The site on this Dabb family protein from Coprobacillaceae poses a mixed chemical problem. It is largely helical, with small nonpolar side chains exposed among acids and lysines, so a binder has to cover the greasy parts without stranding a charge away from water. The binder here is a nanobody (VHH). Every structure and outcome below comes from prediction, and none has been measured.

Target sequence: MIKHMVMWNLQEGKTVEDAKMVKSKLEGLKNEIDFLKEIHVYLNYLTSSDRQIVLECLFETEDDLKAYQVHPKHVAVSNFVKSVTNDRVCIDYQM

Starting nanobody: QVQLQESGGGLVQAGGSLRLSCAASGRTSSIKFMGWFRQAPGKEREFVAAVLITSGRTYNADSVKGRFTISRDNAKNTVSLQMNSLKPEDTAVYYCAAVEYDESRGEFVLYWGQGTQVTVSS

Predicted starting complex, target first:
């Protein structure tokens, strides 16, 4: 099993409504991509955080993660995310 | 730039078969994903089948499993979709899709073909 985690900040001038849209669009991929086993987006909650948005995805295999990253539906959502976020960091676990 | 050209659509009776083909041209060496989506009138494009170029692994939507087979030709620039046991609900415009990694931008770029009509009559 592969865990894919990504974190971002909102760009200056963006609002909580933009973050909610990021959450809605990313989580909607669950209905579009059969091999995406789990997807959850959490918005910033604590003052100790260096990031405001976290994505958590679960895949069976590393090939599935690669296919997700290049999937046309994900590419479209990723372009929106890039338009409202910055400071992206990512870590992938092999479980 | 990548250019995609579909062929092989047409009219077929239920239970019949068709084979779609998609040829990629232009900057094809950086393509990571090729596949098929379809769109019925008034609906969004939905995934049908794809091949991950680096591994050769294929993916099929549940609605077409056991009936459709995607394959990549020897030249690696063409994918084909063999569609067997066709049903009226398979009627749609079928679009070829490709995703490349553009190293100069550090981004994935999505390309669509023009689409080919598949009509399955009862």
């Amino acid at each position: 099993m592969i865990k894919h985690m990504v974190m971002w900040n909102l760009q200056e001038g963006k609002t909580v409504e933009d973050a909610k849209m990021v959450k809605s669009k990313l989580e909607g991929l669950k209905n579009e991509i059969d091999f995406l086993k789990e997807i959850h987006v959490y918005l910033n909650y604590l003052t100790s955080s260096d990031r405001q948005i976290v994505l958590e995805c679960l895949f069976e295999t590393e090939d599935d993660l690669k296919a997700y990253q290049v999937h046309p539906k994900h590419v479209a959502v990723s372009n929106f995310v890039k338009s409202v976020t910055n400071d992206r960091v990512c870590i992938d676990y092999q479980m | 730039q990548v250019q995609l050209q579909e062929s092989g659509g047409g009219l077929v009776q239920a239970g019949g078969s068709l084979r779609l083909s998609c040829a990629a041209s232009g900057r094809t060496s950086s393509i990571k994903f090729m596949g098929w989506f379809r769109q019925a009138p008034g609906k969004e494009r939905e995934f049908v089948a794809a091949v991950l170029i680096t591994s050769g692994r294929t993916y099929n939507a549940d609605s077409v499993k056991g009936r459709f087979t995607i394959s990549r030709d020897n030249a690696k620039n063409t994918v084909s979709l063999q569609m067997n046991s066709l049903k009226p609900e398979d009627t749609a415009v079928y679009y070829c899709a490709a995703v490349e990694y553009d190293e100069s931008r550090g981004e994935f770029v999505l390309y669509w073909g023009q689409g080919t009509q598949v009509t399955v009559s009862s």

Numbering runs sequentially along each chain, with no antibody scheme, and all changes are in the nanobody. At the start, its CDR2 residues L52, R57 and Y59 face the target around D63, D64 and A67. F33 in CDR1, V99, F108 and L110 in CDR3, and framework F37 and W112 gather around target V70, H71 and P72.

## Candidate 1: F33Y+L110F

F33Y+L110F ranks lower than the starting design. Binder F33 lies against target V70, H71 and P72, and L110 also rests on P72. With a hydroxyl added to one and a ring replacing the other, the model cannot place the nanobody reliably. Crowding around the proline is plausible, but the two changes cannot be judged separately.

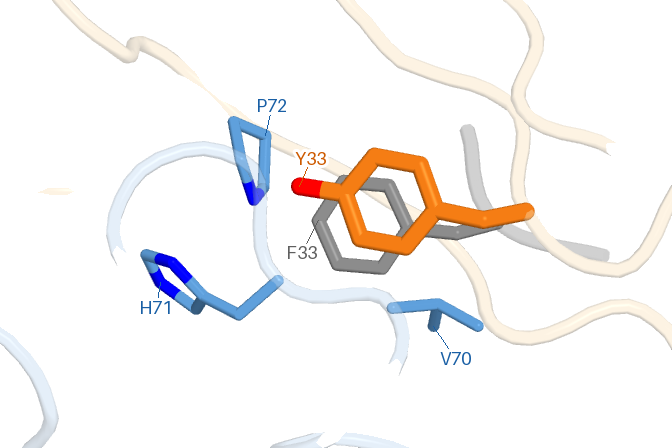
F33Y beside target V70, H71 and P72, with the old side chain gray, the new one orange and target residues blue. These views use one predicted model apiece and draw its polar contacts as dashes; some don't hold up in repeat predictions, and the text doesn't count them.

## Candidate 2: Y59N+G106N+L110I

The predicted effect of Y59N+G106N+L110I is negative. Binder Y59 covers target F35, D64 and A67 and hydrogen-bonds to D64, a reach that asparagine lacks. G106 has no stable contact to lose, and isoleucine alters the branching next to target P72. No dependable binding mode emerges, so the lost tyrosine is only a suspect.

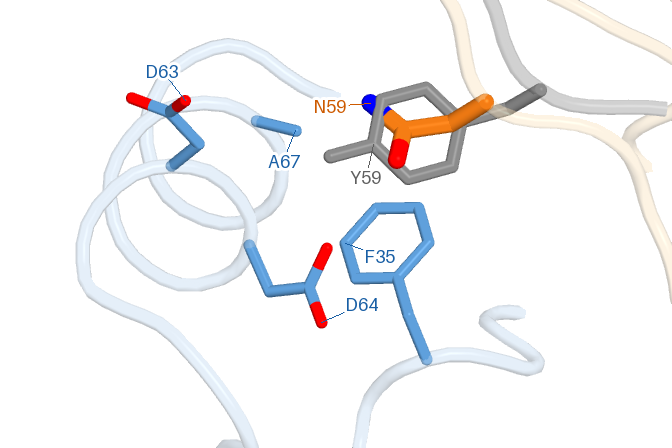
Y59N with target F35, D63, D64 and A67.

## Candidate 3: F33L

F33L ranks higher and becomes the best design so far. Leucine keeps the contacts with target V70 and P72 but gives up H71. Nearby, binder F108 gains target V75, while F37 loses H71 and W112 loses P72. More contact is evidently not the explanation. A smaller nonpolar side chain may simply let the surfaces settle together more comfortably.

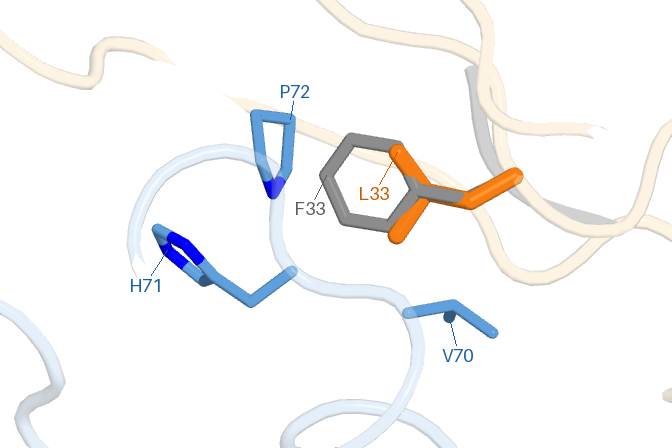
F33L with target V70, H71 and P72.

## Candidate 4: L52F+L110R

L52F+L110R is predicted to weaken binding greatly. Binder L52 fits against target D63, K66 and A67, where phenylalanine needs more room, and arginine brings a charge to the nonpolar contact between L110 and target P72. Either could explain why the complex no longer has a trustworthy arrangement.

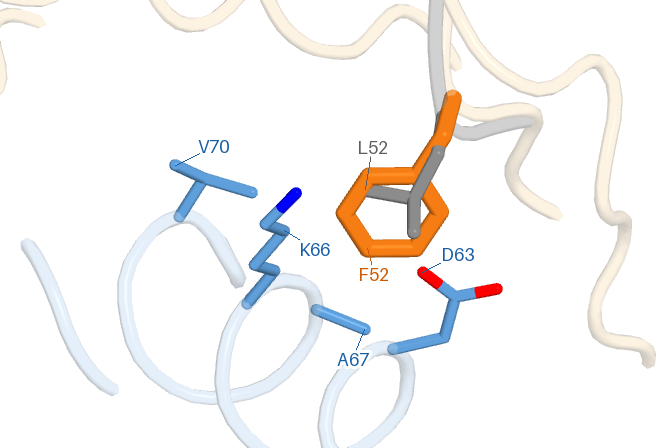
L52F laid onto the earlier design's pose, with target D63, K66, A67 and V70.

## Candidate 5: E107L

E107L ranks about level with the best design so far and is not kept. The CDR3 glutamate only grazes target K82, and leucine only grazes N79 and K82. Trading charge for grease probably matters little at such an exposed edge.

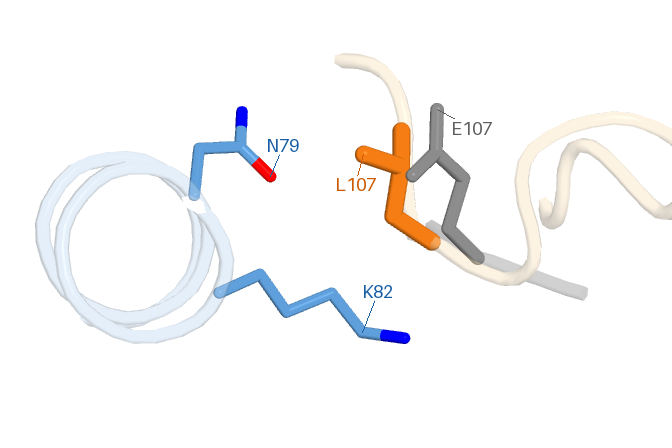
E107L near target N79 and K82.

## Candidate 6: L52A

L52A ranks much lower. Alanine removes most of the side chain that meets target D63, K66 and A67, and the docking becomes uncertain. Because this change comes alone, it shows that the prediction depends on L52. Leucine probably fills the space over the small alanine and the carbon stems of its charged neighbors.

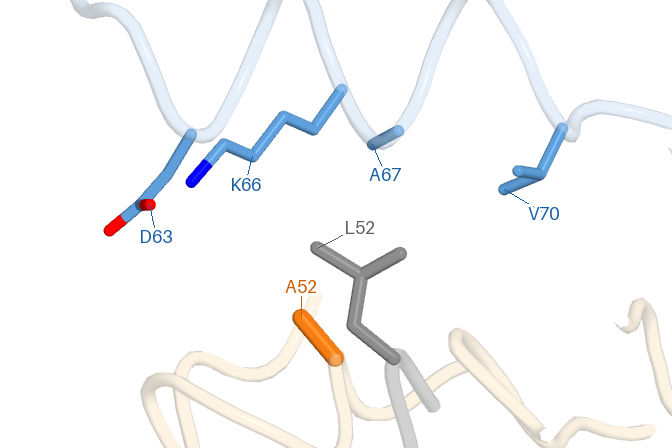
L52A with target D63, K66, A67 and V70.

## Candidate 7: Y59A+V99E+L110H

For Y59A+V99E+L110H, the predicted effect is strongly negative. The binder loses the tyrosine that touches target F35 and A67 and bonds to D64. It also puts an acid where V99 meets target V70 and P72, and a polar ring where L110 meets P72. No convincing complex is predicted, and any of these could be responsible.

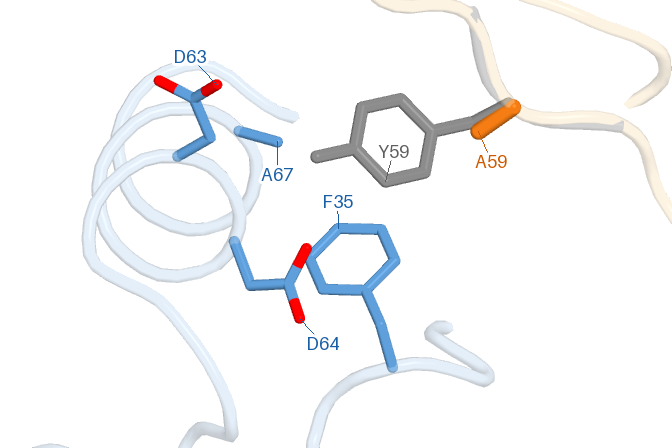
Y59A laid onto the earlier design's pose, with target F35, D63, D64 and A67.

## Candidate 8: L110K

L110K on its own is predicted to weaken binding sharply. The leucine contact with target P72 gives way to a model with no settled orientation. Lysine's charged tip needs water or a partner, and a proline ring offers neither. The same reasoning would fit the earlier arginine at this position.

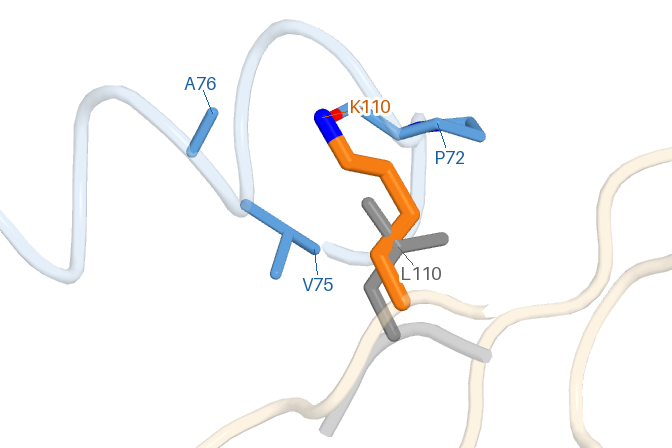
L110K with target P72, V75 and A76.

## Candidate 9: R57Q+V99M+F108W

R57Q+V99M+F108W ranks far lower. Binder R57 hydrogen-bonds to target T61, touches D63 and forms a salt bridge with D64, which neutral glutamine cannot make. Methionine and tryptophan both add bulk over target V70, where V99 and F108 already sit. The nanobody's placement is too uncertain to tell lost charge from crowding.

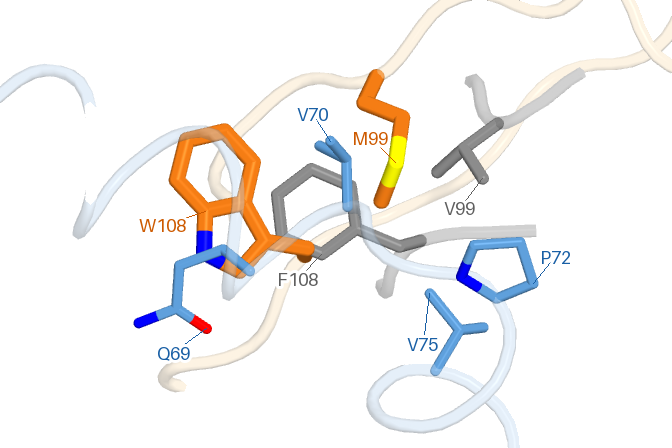
F108W and V99M with target Q69, V70, P72 and V75.

## Candidate 10: L33D+R57T+Y59W

The predicted effect of L33D+R57T+Y59W is negative. Aspartate replaces a nonpolar contact with target V70 and P72. Meanwhile both binder partners of target D64 go, as threonine has no charge and tryptophan has no hydroxyl. The model finds no reliable fit, and the cost cannot be assigned to one change.

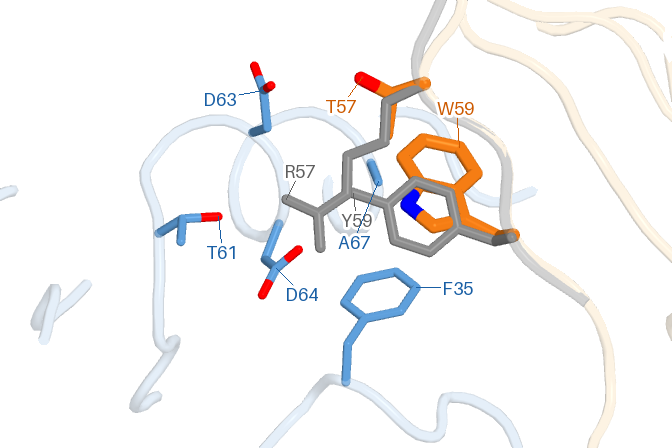
Y59W and R57T laid onto the earlier design's pose, with target F35, T61, D63, D64 and A67.

## Candidate 11: K32E+R57K+L110V

K32E+R57K+L110V is predicted to strengthen binding, and all three changes join F33L in the best design so far. Binder K32 only brushes target V70, whereas the new glutamate forms a salt bridge with target K66. K57 gives up the hydrogen bond to target T61 but keeps the D63 contact and the D64 salt bridge. V110 touches target V75 as well as P72.

Binder F37 and W112 also regain target H71 and P72 respectively, while L33 loses P72. The new charge pair and the compact valine are both reasonable explanations, but neither is tested alone.

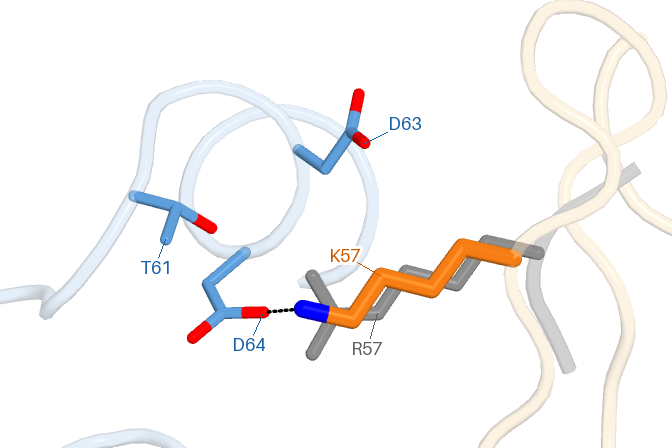
R57K with target T61, D63 and D64.

## Candidate 12: Y59I

Y59I ranks much lower than the best design so far. Isoleucine still touches target F35 and A67, but loses the tyrosine's hydrogen bonds to the D64 side chain and the backbone of D63 and D64. Binder D62 now presses against target D34, another acid. Nonpolar contact alone seems insufficient at position 59.

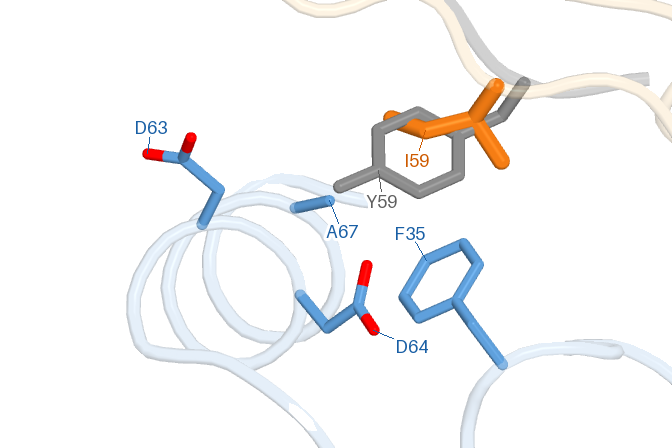
Y59I with target F35, D63, D64 and A67.

## Candidate 13: Y59I+V99E+R105S

Y59I+V99E+R105S has a strongly negative predicted effect, and this time there is no credible docking. Y59I already carries a large cost, and binder R105 only skims target K82. An acid in place of V99, against target V70 and P72, may be the added burden, though it is never tried alone.

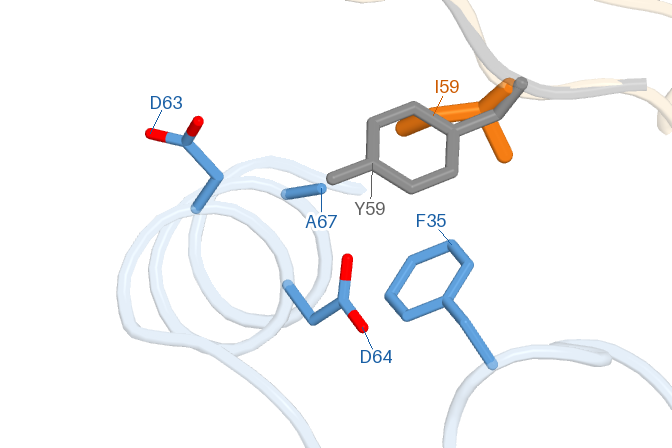
Y59I laid onto the earlier design's pose, with target F35, D63, D64 and A67.

## Candidate 14: F108Q

F108Q is predicted to weaken binding. Glutamine reaches the same target residues as phenylalanine, V70 and V75, and binder E32 even gains contact with V70. The contacts therefore do not explain the drop. Presumably a flexible amide covers these valines less well than a broad aromatic ring.

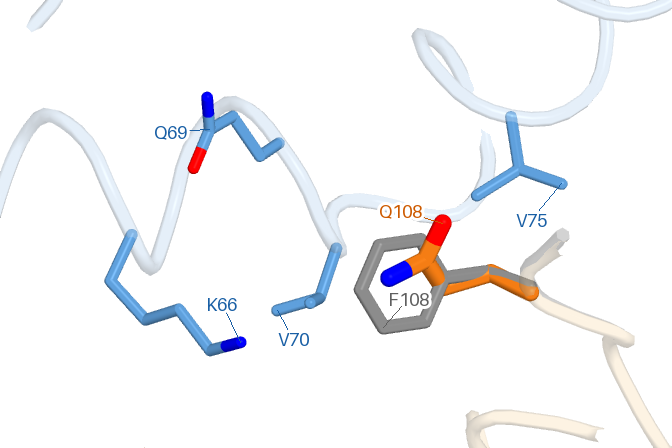
F108Q with target K66, Q69, V70 and V75.

## Candidate 15: V99T+F108Y

V99T+F108Y ranks higher, and the pair is carried forward into the best design so far. Threonine is close to valine in shape. It stays against target V70, loses P72 and adds a hydrogen bond to the V70 backbone. Tyrosine keeps the ring on target V70 and V75 and adds a hydrogen bond to K66. Each change supplies a hydroxyl that finds a partner while preserving much of the packing, which likely explains the gain, although their shares are unknown.

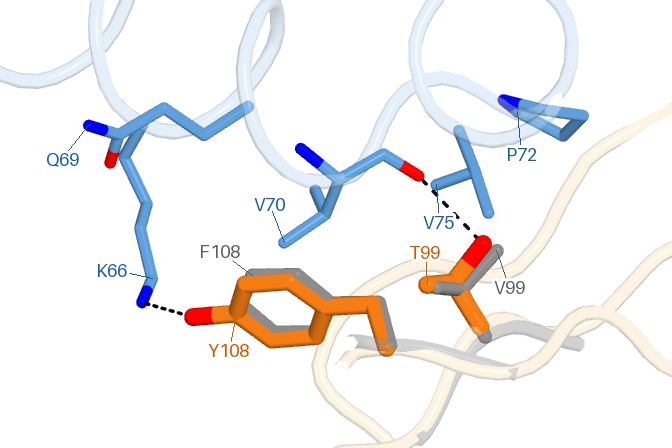
F108Y and V99T with target K66, Q69, V70, P72 and V75.

## Candidate 16: Y59K+V110I

Y59K+V110I is predicted to weaken binding substantially. Lysine still touches target F35, D64 and A67 and makes a salt bridge with D64, but the hydrogen bond to the D63 backbone disappears. Binder K57 also loses its own bridge to D64, so the charge pair has merely moved. I110 keeps target P72 and V75, and binder G106 gains a backbone hydrogen bond to target K82. Losing the tyrosine is the likelier cause, though isoleucine cannot be cleared.

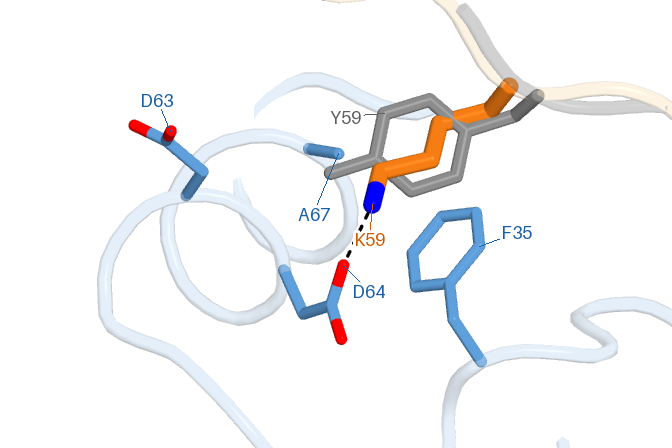
Y59K with target F35, D63, D64 and A67.

## Candidate 17: Y59G

Y59G ranks far lower. Without a side chain, the position only skirts target D34 and F35, and the tyrosine's packing and hydrogen bonds are lost. Elsewhere, binder K65 pairs with target D34, binder D62 escapes that acid, and binder E32 touches target V70. These apparently helpful shifts do not make up for the missing tyrosine.

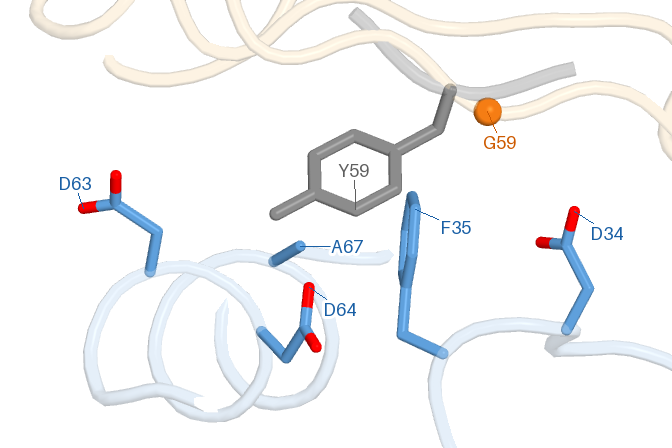
Y59G with target D34, F35, D63, D64 and A67.

## Candidate 18: E107L

E107L, applied to the current background, has a roughly neutral predicted effect and is not adopted. Binder E107 now has a salt bridge with target K82 to lose, and leucine makes only glancing contact with N79 and K82. Binder G106 picks up a backbone hydrogen bond to K82. Either that compensates, or the exposed bridge is worth little.

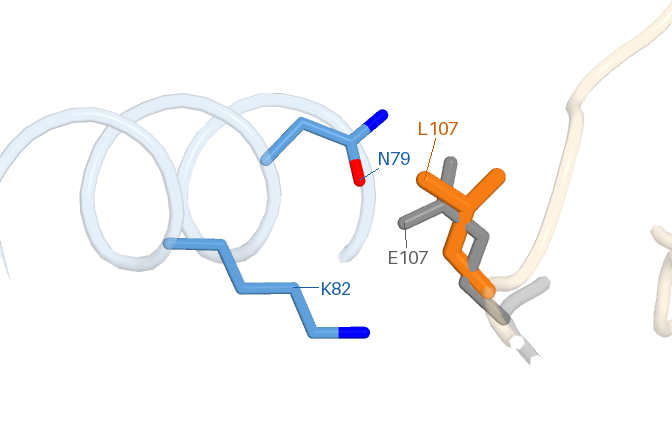
E107L beside target N79 and K82.

## The resulting design

The overall best is candidate 15, which carries K32E+F33L+R57K+V99T+F108Y+L110V. It ranks far higher than the start, and its predicted interface is moderately confident.

Final nanobody: QVQLQESGGGLVQAGGSLRLSCAASGRTSSIELMGWFRQAPGKEREFVAAVLITSGKTYNADSVKGRFTISRDNAKNTVSLQMNSLKPEDTAVYYCAATEYDESRGEYVVYWGQGTQVTVSS

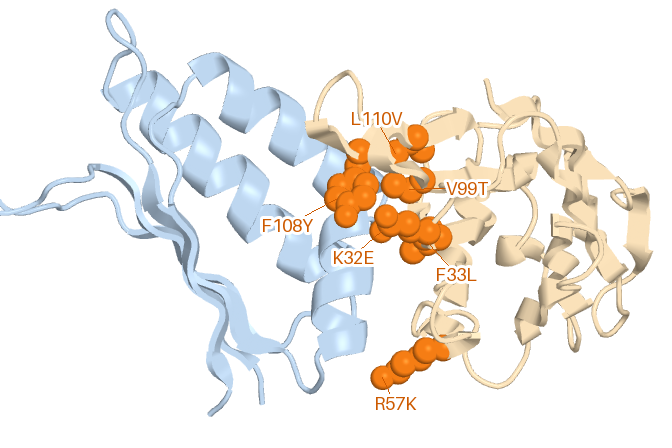
The whole final complex, with the target pale blue, the binder pale orange and the side chains that differ from the start as orange spheres.

## What this target wants

In CDR2, the predictions favor tyrosine at 59, with its ring against target F35 and A67 and its hydroxyl bonding near D63 and D64. Every candidate that replaces it ranks lower. They also favor leucine at 52 and are compatible with either lysine or arginine at 57 opposite target D64.

Over target V70, P72 and V75, the favored binder has compact side chains, with leucine at 33, threonine at 99 and valine at 110, plus an aromatic ring at 108. Framework F37, F47 and W112 complete the cover around target H71 and P72. Polar groups fit where they have a partner: binder T99 with the target V70 backbone, and binder Y108 and E32 with target K66. These choices, like V110, are supported only in combination. Position 107 tolerates either glutamate or leucine.

The predictions argue against replacing Y59, cutting L52 back to alanine, swapping the ring at 108 for an amide, or putting lysine at 110. Less directly, they also disfavor other charges or extra bulk against the target's valine and proline patch.